# Mutating a nanobody against an HTH LytTR-type domain-containing protein

The target was an HTH LytTR-type domain-containing protein from Bacteroidota.

Target sequence: MQSFFFIHLNKQFIRINLHDIKYVEALAHHVKIYTDHGNFIPHLSLKQLETKLPMDLFARVNRSTLVPLQRIVSFDKDTAFLKDKKFSFTDKYKKEFEEKVTILLHQENNAGKTPE

Starting nanobody, numbered sequentially along the chain: QVQLQESGGGLVQAGGSLRLSCAASGSISSFNNVDWDRQAPGKQRELVATILSDGKTFYADSVKGRFTISRDNAKNTVYLQMNSLKPEDTAVYYCNANLISRSFEARQYWGQGTQVTVSS

In silico complex, binder last:
């Protein structure tokens, strides 16, 4: 799986490195891809972009926002927190997000499994 | 190196109008897009409007029908006409421009911002 893709803008193909993506927001029939180095507005939908991304590394947080899992610093019941930005989860996408991540919780007095 | 300078902010009564200008030191027609963002106290920065190199425009739902983004390539200036202003429009407004290069990642340029205050 490639760690980058190209978008077509102004008769050029521009490389986007997956590790540089901060988040993506829908903008009518375009998406705005925010990266560490600048922003891009290709003529793509979020749905089209999702068909090409490794979705085990990204999560939709709501209808208009897609976020790399590695950029989520923390989250609570309804909000994903990034370094300089936060996004509200919708219930559907919160459940999908929770299925993608490992959450380690304290287990208190868990006697061994019963067996058989 | 491109420099952007916003102007046109100020204090205005609700229902009034303002026209913001974003003057560029270089050719504005070379940018892929020019955006207006705003940031109100205690809130995160949000996109208000964008204009693409081909002239297509996009607006946040909260300003659609009231604000118009346009550009004048001869003056290297992008405008934001803000009509029917509401107290909720009070913010610092920033213009930013994105240049796309074949061999480089995008470069983004920001202005320093201009304050818009809408009194009730």
């Amino acid at each position: 799986m490639q760690s980058f893709f190209f978008i077509h803008l102004n008769k050029q193909f521009i490389r986007i490195n997956l590790h540089d993506i901060k988040y993506v927001e829908a903008l009518a029939h375009h998406v705005k891809i925010y990266t560490d180095h600048g922003n891009f507005i290709p003529h793509l939908s979020l749905k089209q972009l999702e068909t090409k991304l490794p979705m085990d590394l990204f999560a939709r947080v709501n209808r208009s926002t897609l976020v790399p899992l590695q950029r989520i610093v923390s989250f609570d019941k309804d909000t994903a927190f990034l370094k300089d930005k936060k996004f509200s989860f919708t219930d559907k996408y919160k459940k999908e997000f929770e299925e993608k991540v490992t959450i380690l919780l304290h287990q208190e007095n868990n006697a061994g499994k019963t067996p058989e | 190196q491109v420099q952007l300078q916003e102007s046109g902010g100020g204090l205005v009564q609700a229902g009034g109008s303002l026209r913001l200008s974003c003057a560029a030191s270089g050719s504005i027609s070379s940018f892929n897009n020019v955006d207006w963002d705003r940031q109100a106290p205690g809130k995160q920065r949000e996109l208000v409007a964008t204009i693409l190199s081909d002239g297509k425009t996009f607006y946040a739902d909260s300003v659609k029908g009231r604000f118009t983004i346009s550009r004048d390539n001869a003056k290297n200036t992008v405008y934001l006409q803000m009509n029917s202003l509401k107290p909720e429009d009070t913010a610092v407004y920033y213009c930013n421009a994105n240049l796309i290069s074949r061999s480089f990642e995008a470069r983004q340029y920001w202005g320093q911002g201009t304050q818009v205050t809408v009194s009730s």

All structures and binding outcomes here were computed predictions, and none was measured in an experiment.

## Mutant 1

The first mutant combined p.Phe58Val, p.Asn98Trp and p.Ile100Phe. In the binder's CDR2, Phe58 had rested on target Leu27, Ala28 and His30. In CDR3, Asn98 had hydrogen-bonded to the backbone of target Asn39, and Ile100 had covered target Leu9, Ile14 and Phe40.

Incorporating the three was predicted to reduce affinity sharply, and the starting design stayed the running best. No reliable complex emerged, so the loss could not be traced to any one contact.

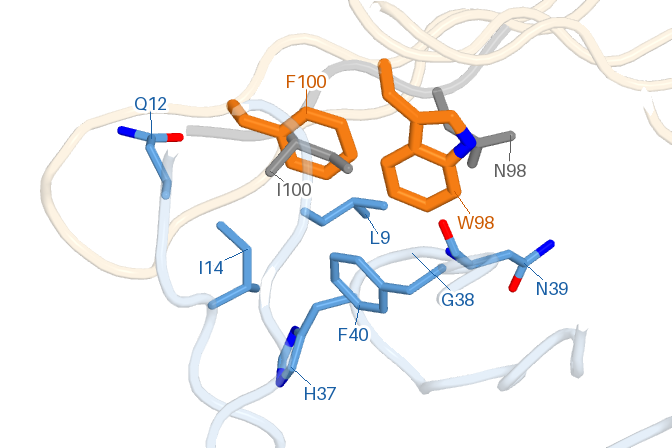
Binder p.Ile100Phe and p.Asn98Trp, with old side chains gray and new ones orange, near target Leu9, Ile14, Asn39 and Phe40 in blue. These views use one predicted model apiece and draw its polar contacts as dashes; a bond that most other predictions lack is treated as absent in the text.

## Mutant 2

Next came p.Thr50Val and p.Ser53Arg in CDR2, with p.Phe104Leu in CDR3. Binder Thr50 had grazed target Leu27 and Ile41, Ser53 had hydrogen-bonded to target Asn10, and Phe104 had just reached target Ile14.

The prediction was for a better binder, and this became the running best. Val50 kept the same light contacts, Leu104 brushed target Gln12 and Ile14, and Arg53 lay against target Asn10, which lost its hydrogen bond to binder Asn32. Valine may have suited its nonpolar neighbours better than threonine did, but no mutation was isolated.

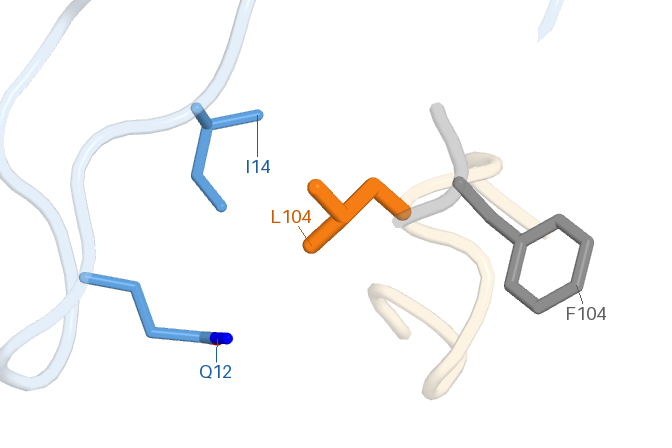
Binder p.Phe104Leu beside target Gln12 and Ile14.

## Mutant 3

This mutant paired p.Asp35Arg with p.Phe58Leu. Binder Asp35, in CDR1, had formed a salt bridge with target Lys32, while Phe58 had sat on target Leu27, Ala28 and His30.

Applied to the running best, the pair yielded a far looser predicted binder and was dropped. It had no dependable pose. A plausible cause was the charge reversal, which would put arginine opposite a lysine.

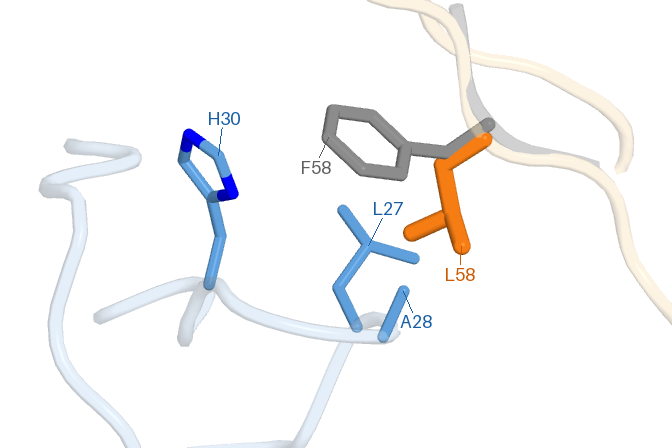
Binder p.Phe58Leu, laid onto the earlier pose, with target Leu27, Ala28 and His30.

## Mutant 4

Here p.Asp35Tyr, p.Leu52Tyr and p.Ala106Val altered all three CDRs. Binder Asp35 had paired with target Lys32, Leu52 had leaned on target Ile41, and Ala106 had nestled against target His37 and Phe40.

Carrying these, the binder was expected to attach much less firmly, and it could not be placed with confidence. Every replacement added bulk and one removed a charge, so crowding and the missing salt bridge were both candidates.

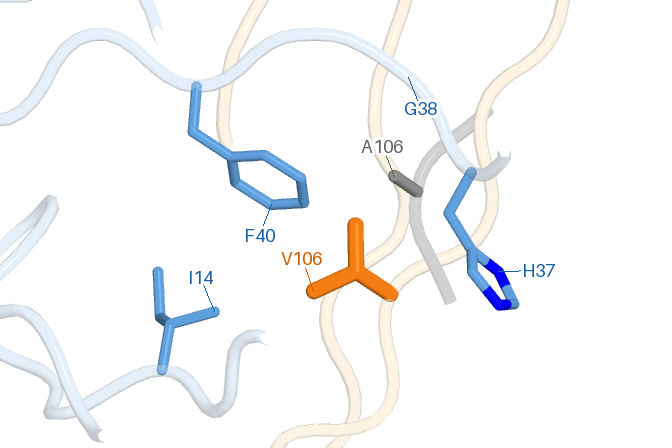
Binder p.Ala106Val among target Ile14, His37, Gly38 and Phe40.

## Mutant 5

Both p.Asn32Gln and p.Asp35Tyr fell in CDR1. Binder Asn32 had only skimmed target Leu9 and Asn10, whereas Asp35 had supplied the salt bridge to target Lys32.

The mutations severely compromised predicted affinity, leaving no trustworthy pose. Since glutamine was a conservative change at a light contact, losing the carboxylate seemed the likelier cause.

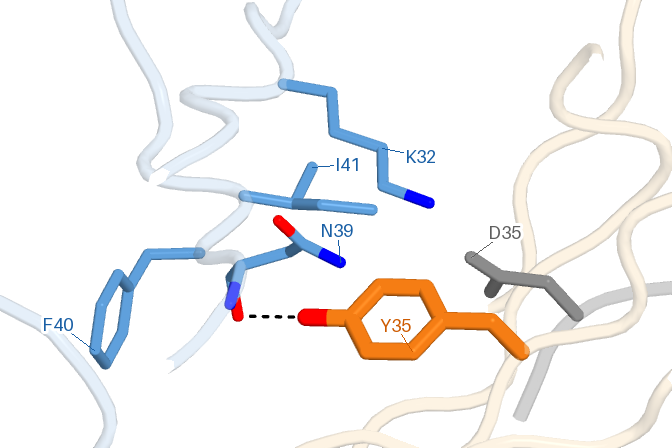
Binder p.Asp35Tyr with target Lys32, Asn39, Phe40 and Ile41.

## Mutant 6

The mutations p.Leu52Tyr and p.Ile100Thr replaced two aliphatic side chains. Binder Leu52 had contacted target Ile41, and Ile100 had lain across target Ile14 and Phe40.

Incorporating them greatly reduced computed affinity, and no convincing complex formed. Each would bring a hydroxyl to a nonpolar contact, where shedding water may have cost more than the target could repay.

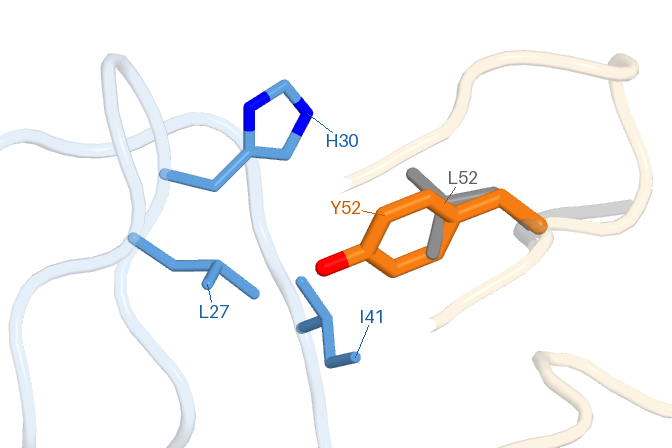
Binder p.Leu52Tyr, laid onto the earlier pose, near target Leu27, His30 and Ile41.

## Mutant 7

This mutant carried p.Leu52Val, p.Phe58Met and p.Leu104Ile. Binder Leu52 had met target Ile41, Phe58 had covered target Leu27, Ala28 and His30, and Leu104 had grazed target Gln12 and Ile14.

It was modelled as a worse binder and set aside. Val52 scarcely reached target Ile41, Met58 exchanged target Ala28 for Ile41, and Ile104 settled on target Ile14 and Phe40. Staying hydrophobic apparently preserved a pose, though the new contacts may not have made up for shortening binder residue 52.

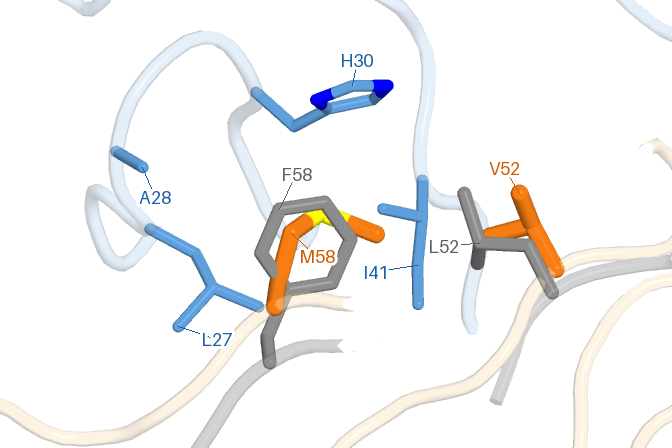
Binder p.Phe58Met and p.Leu52Val with target Leu27, Ala28, His30 and Ile41.

## Mutant 8

The next set was p.Val50Leu, p.Arg53Gln and p.Asn98Arg. Binder Val50 had lightly touched target Leu27 and Ile41, Arg53 had lain against target Asn10, and Asn98 had bonded to the backbone of target Asn39.

These changes yielded a much looser binder in the prediction, with no credible placement. Arg98 would have brought a long, positive side chain near target Lys32, a possible cause that could not be separated from the other two.

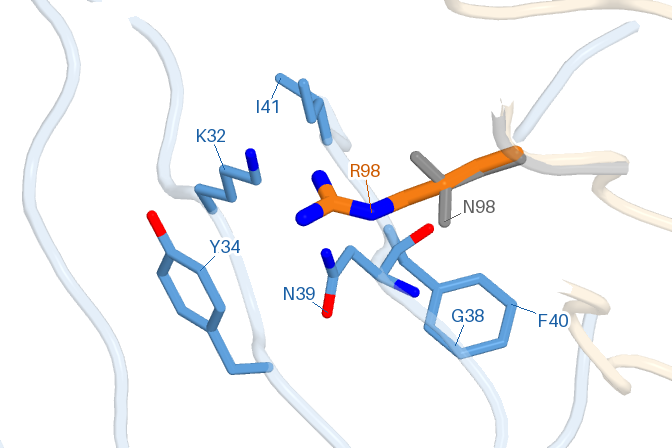
Binder p.Asn98Arg, laid onto the earlier pose, near target Lys32, Tyr34 and Asn39.

## Mutant 9

CDR3 received p.Leu104Ser, p.Ala106Asn and p.Gln108Tyr. Binder Ala106 had rested on target His37 and Phe40. The other contacts had been faint, Leu104 with target Gln12 and Ile14, and Gln108 with target His37, Gly38 and Asn39.

With these, the binder was predicted to attach less firmly. The Ser104 backbone hydrogen-bonded to target Gln12, Asn106 met target Ile14, and Tyr108 lay on target Gly38 and Asn39, bonding to the latter. Binder Ile100, however, lost target Phe40, suggesting that polar contacts were a poor trade for hydrophobic packing.

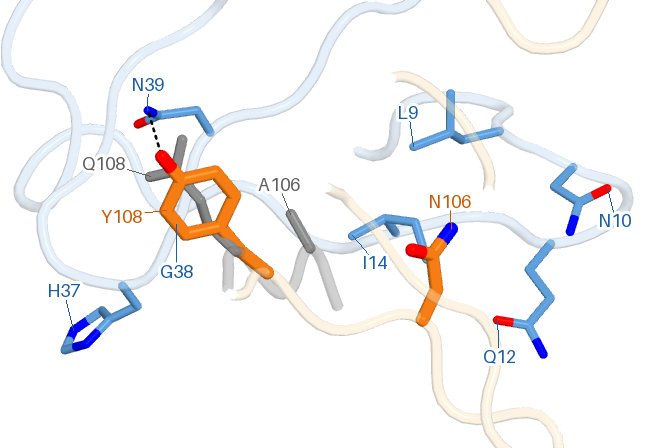
Binder p.Ala106Asn and p.Gln108Tyr, with the old binder laid onto the new pose, near target Ile14, His37, Gly38 and Asn39.

## Mutant 10

This mutant joined p.Asp35Asn, p.Phe58Leu and p.Ile100Lys. Binder Asp35 had paired with target Lys32, Phe58 had contacted target Leu27, Ala28 and His30, and Ile100 had covered target Ile14 and Phe40.

The mutations badly compromised modelled affinity, and the pose became uncertain. Asparagine kept the shape of aspartate without its charge, while lysine brought a charge to a hydrophobic patch. Either could have been enough.

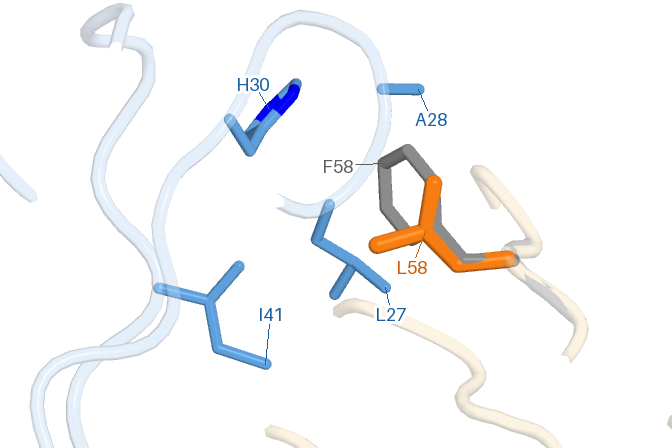
Binder p.Phe58Leu, laid onto the earlier pose, beside target Leu27, Ala28, His30 and Ile41.

## Mutant 11

Both p.Asn32Arg and p.Arg53Ile lay near the target's Asn10 loop. Binder Asn32 had brushed target Leu9 and Asn10, and Arg53 had rested on the latter.

Incorporating the pair was expected to lower affinity steeply, and there was no reliable complex to inspect. Arginine may have been too large for binder position 32, or isoleucine a poor neighbour for the target's amide.

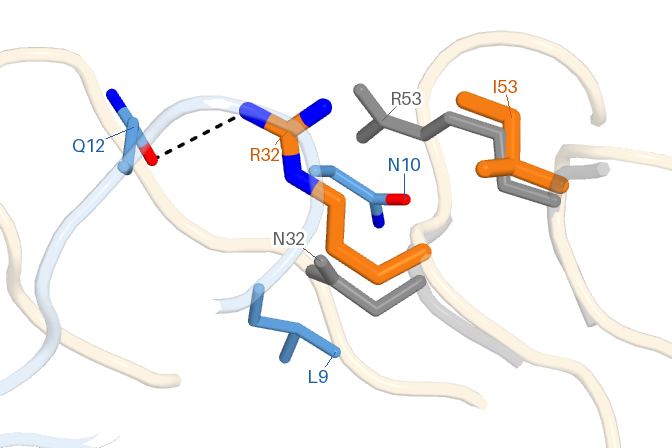
Binder p.Asn32Arg and p.Arg53Ile around target Leu9, Asn10 and Gln12.

## Mutant 12

In CDR3, p.Ile100Phe enlarged one side chain and p.Ala106Gly removed another. Binder Ile100 had contacted target Ile14 and Phe40, and Ala106 had contacted target His37 and Phe40.

The computed verdict was a far better binder, which became the running best. Phe100 lay on target Ile14, and Gly106 made no lasting contact. Binder Asn32 regained its hydrogen bond to target Asn10, and binder Leu104 and Arg107 came against target His37.

Glycine, with its backbone freedom, may have let the loop resettle around the larger ring, although neither mutation was tested alone. Phe100 had also appeared in mutant 1, so its effect evidently could not be judged apart from its company.

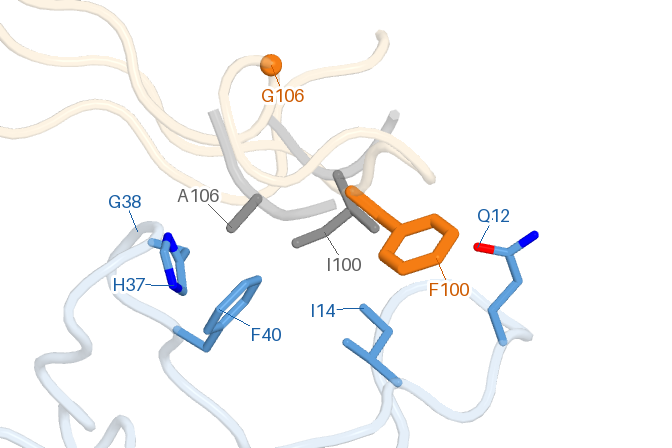
Binder p.Ile100Phe and p.Ala106Gly with target Gln12, Ile14, His37 and Phe40.

## Mutant 13

Next were p.Asn32Lys, p.Leu52Lys and p.Phe100Tyr. Binder Asn32 had hydrogen-bonded to target Asn10, Leu52 had sat against target His30 and Ile41, and Phe100 had covered target Ile14.

On the running best, they yielded a far looser predicted binder with no settled pose. Burying Lys52 against an isoleucine looked costly, but the other lysine or the tyrosine hydroxyl could also have contributed.

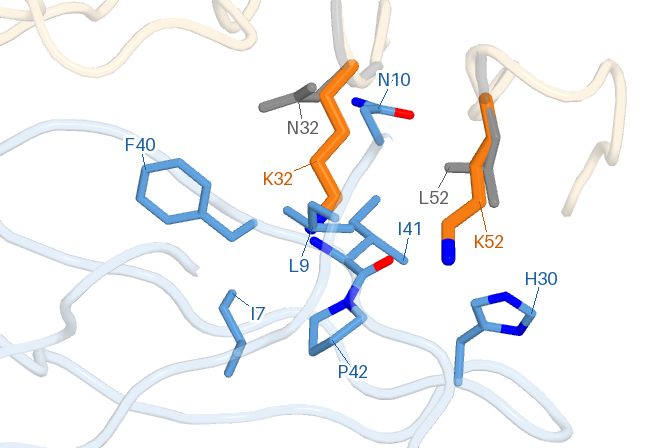
Binder p.Leu52Lys and p.Asn32Lys, laid onto the earlier pose, near target Leu9, Asn10, His30 and Ile41.

## Mutant 14

This mutant combined p.Phe58Leu, p.Asn98Asp and p.Glu105Gly. Binder Phe58 had lain on target Leu27, Ala28 and His30, and Asn98 had bonded to the backbone of target Asn39. Binder Glu105 had no persistent contact by this stage.

Carrying all three, the binder was predicted to attach more firmly and became the running best. Asp98 formed a salt bridge with target Lys32 and hydrogen-bonded to target Asn39. Leu58 kept target Leu27 and His30, while Gly105 stayed free.

Packing also shifted. Binder Gln44, Val50 and Phe100 gained against target Lys86, Leu27 and Gln12 respectively, while binder Leu104, Arg107 and Gln108 eased off target His37 and Gly38. A second carboxylate beside the target's lysine was an attractive explanation, though not an isolated one.

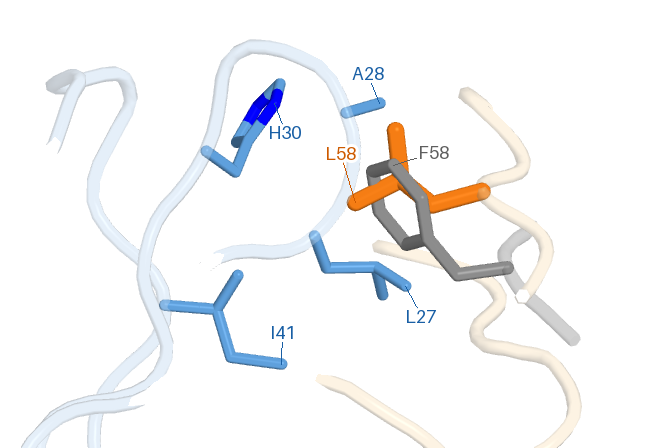
Binder p.Phe58Leu with target Leu27, Ala28, His30 and Ile41.

## Mutant 15

The mutations p.Asn96Asp and p.Gly105Met both lay in CDR3. Binder Asn96 had only just reached target Lys32, and Gly105 had lacked a stable partner.

The pair heavily compromised predicted affinity, and the binder found no dependable placement. Another carboxylate near binder Asp35 and Asp98 may have concentrated too much negative charge, or methionine may have restricted the loop.

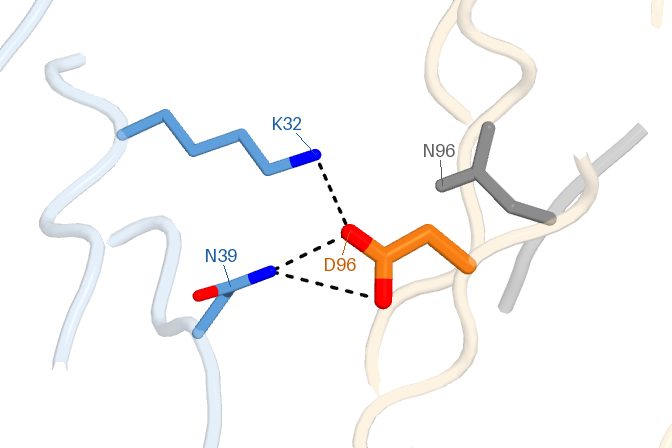
Binder p.Asn96Asp near target Lys32 and Asn39.

## Mutant 16

Here the mutations were p.Leu52Phe, p.Arg53Ile and p.Phe100Asn. Binder Leu52 had contacted target His30 and Ile41, Arg53 had met target Asn10, and Phe100 had spanned target Gln12, Ile14 and Phe40.

Incorporating them cut modelled affinity drastically and left the pose unresolved. A small amide probably could not replace the ring on that largely hydrophobic patch, though both CDR2 changes were suspects too.

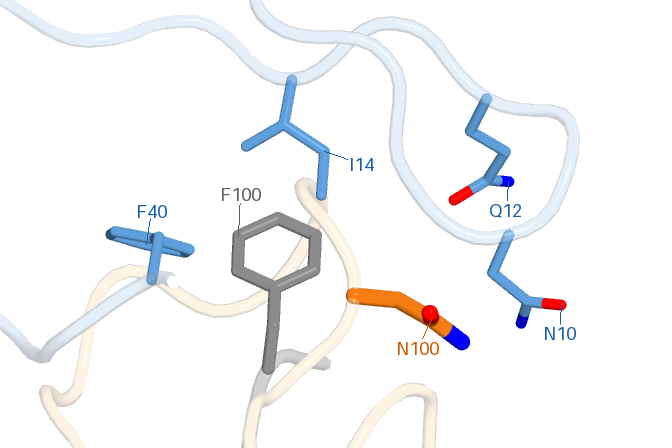
Binder p.Phe100Asn with target Asn10, Gln12, Ile14 and Phe40.

## Mutant 17

Consecutive CDR3 residues changed in p.Gly105Leu, p.Gly106Ala and p.Arg107Lys. In the running best, binder Gly106 had shared a backbone-to-backbone hydrogen bond with target His37, while its neighbours made no steady contact.

The prediction indicated a much worse binder. Ala106 lay against target Gly38 and Phe40 instead, and Leu105 and Lys107 found no partners. Binder Asn32 and Gln108 lost their hydrogen bonds to target Asn10 and Asn39 respectively. Removing both glycines may have denied the loop the conformation that seated the binder.

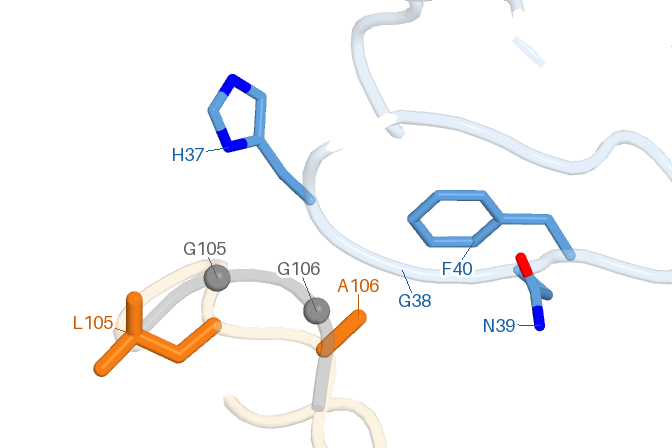
Binder p.Gly106Ala and p.Gly105Leu along target His37, Gly38, Asn39 and Phe40.

## Mutant 18

This mutant paired p.Asp98His with p.Arg102Ser in CDR3. Binder Asp98 had engaged target Lys32 and Asn39, whereas Arg102 had merely grazed target Gln12.

Together they yielded a far looser binder in the model. His98 still lay against target Asn39, but without the salt bridge or hydrogen bond, and Ser102 made no lasting contact. Binder Asn32 also lost its bond to target Asn10, and Phe100 slipped off target Gln12. The missing carboxylate seemed the likelier cause.

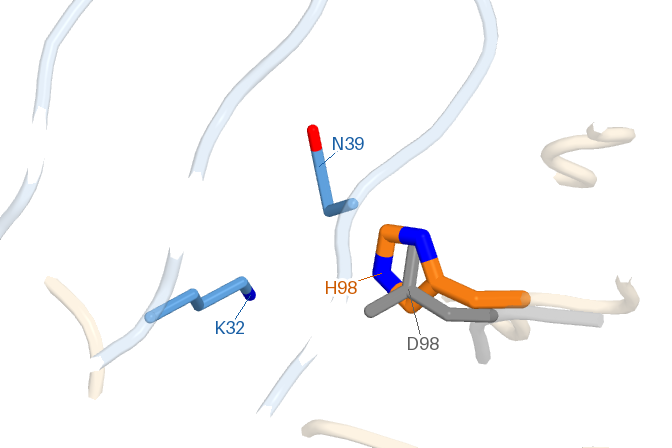
Binder p.Asp98His beside target Lys32 and Asn39.

## Mutant 19

The mutations p.Asp35Trp and p.Asp98Gln replaced both binder aspartates that had paired with target Lys32. Binder Asp98 had also hydrogen-bonded to target Asn39.

Carrying them, the binder was expected to attach far less firmly, and no reliable complex emerged. The target's lysine would have lost both counter-charges, and tryptophan may have crowded the site as well.

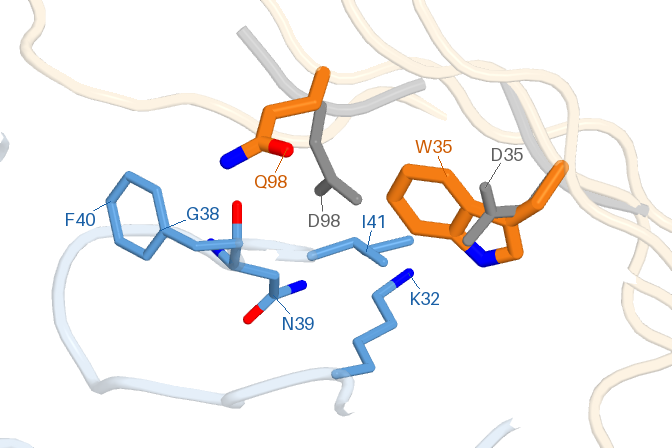
Binder p.Asp98Gln and p.Asp35Trp, laid onto the earlier pose, near target Lys32, Asn39 and Ile41.

## The final design and what the target wanted

Mutant 14 was the overall best, predicted to bind far better than the start and with a confidently modelled interface. It carried p.Thr50Val, p.Ser53Arg, p.Phe58Leu, p.Asn98Asp, p.Ile100Phe, p.Phe104Leu, p.Glu105Gly and p.Ala106Gly.

Final sequence: QVQLQESGGGLVQAGGSLRLSCAASGSISSFNNVDWDRQAPGKQRELVAVILRDGKTLYADSVKGRFTISRDNAKNTVYLQMNSLKPEDTAVYYCNADLFSRSLGGRQYWGQGTQVTVSS

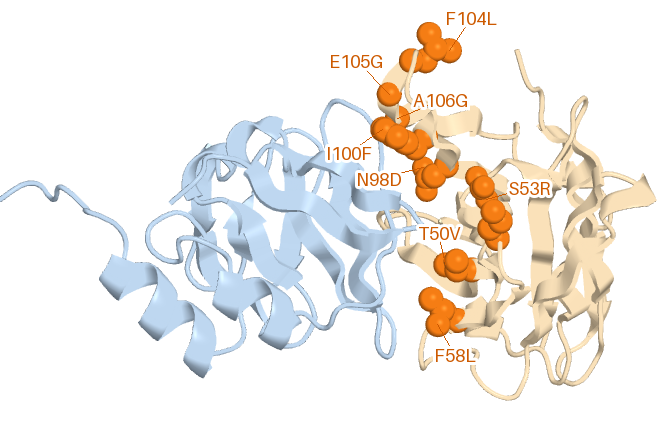
The whole final complex, with the target pale blue, the binder pale orange and side chains that differ from the start as orange spheres.

Because mutations always came in groups, the preferences at single positions remained inferences. Most consistently, the predictions favored aspartates at binder positions 35 and 98, both facing target Lys32. They also favored aliphatic Val50, Leu52 and Leu58 on the binder, over target Leu27, His30 and Ile41, and binder Phe100 over target Ile14 and Phe40.

Around that core, they favored glycines at binder positions 105 and 106, with the backbone meeting target His37, and binder Asn32 and Arg53 beside target Asn10. The framework contacts, from binder Gln44 and Arg45 to target Lys85 and Lys86 and from binder Leu47 to target Leu27, were never varied.

The predictions disfavored binders that lost either aspartate, added another at position 96, resized Leu52, put polar or charged groups at 52 or 100, or gave those CDR3 glycines side chains.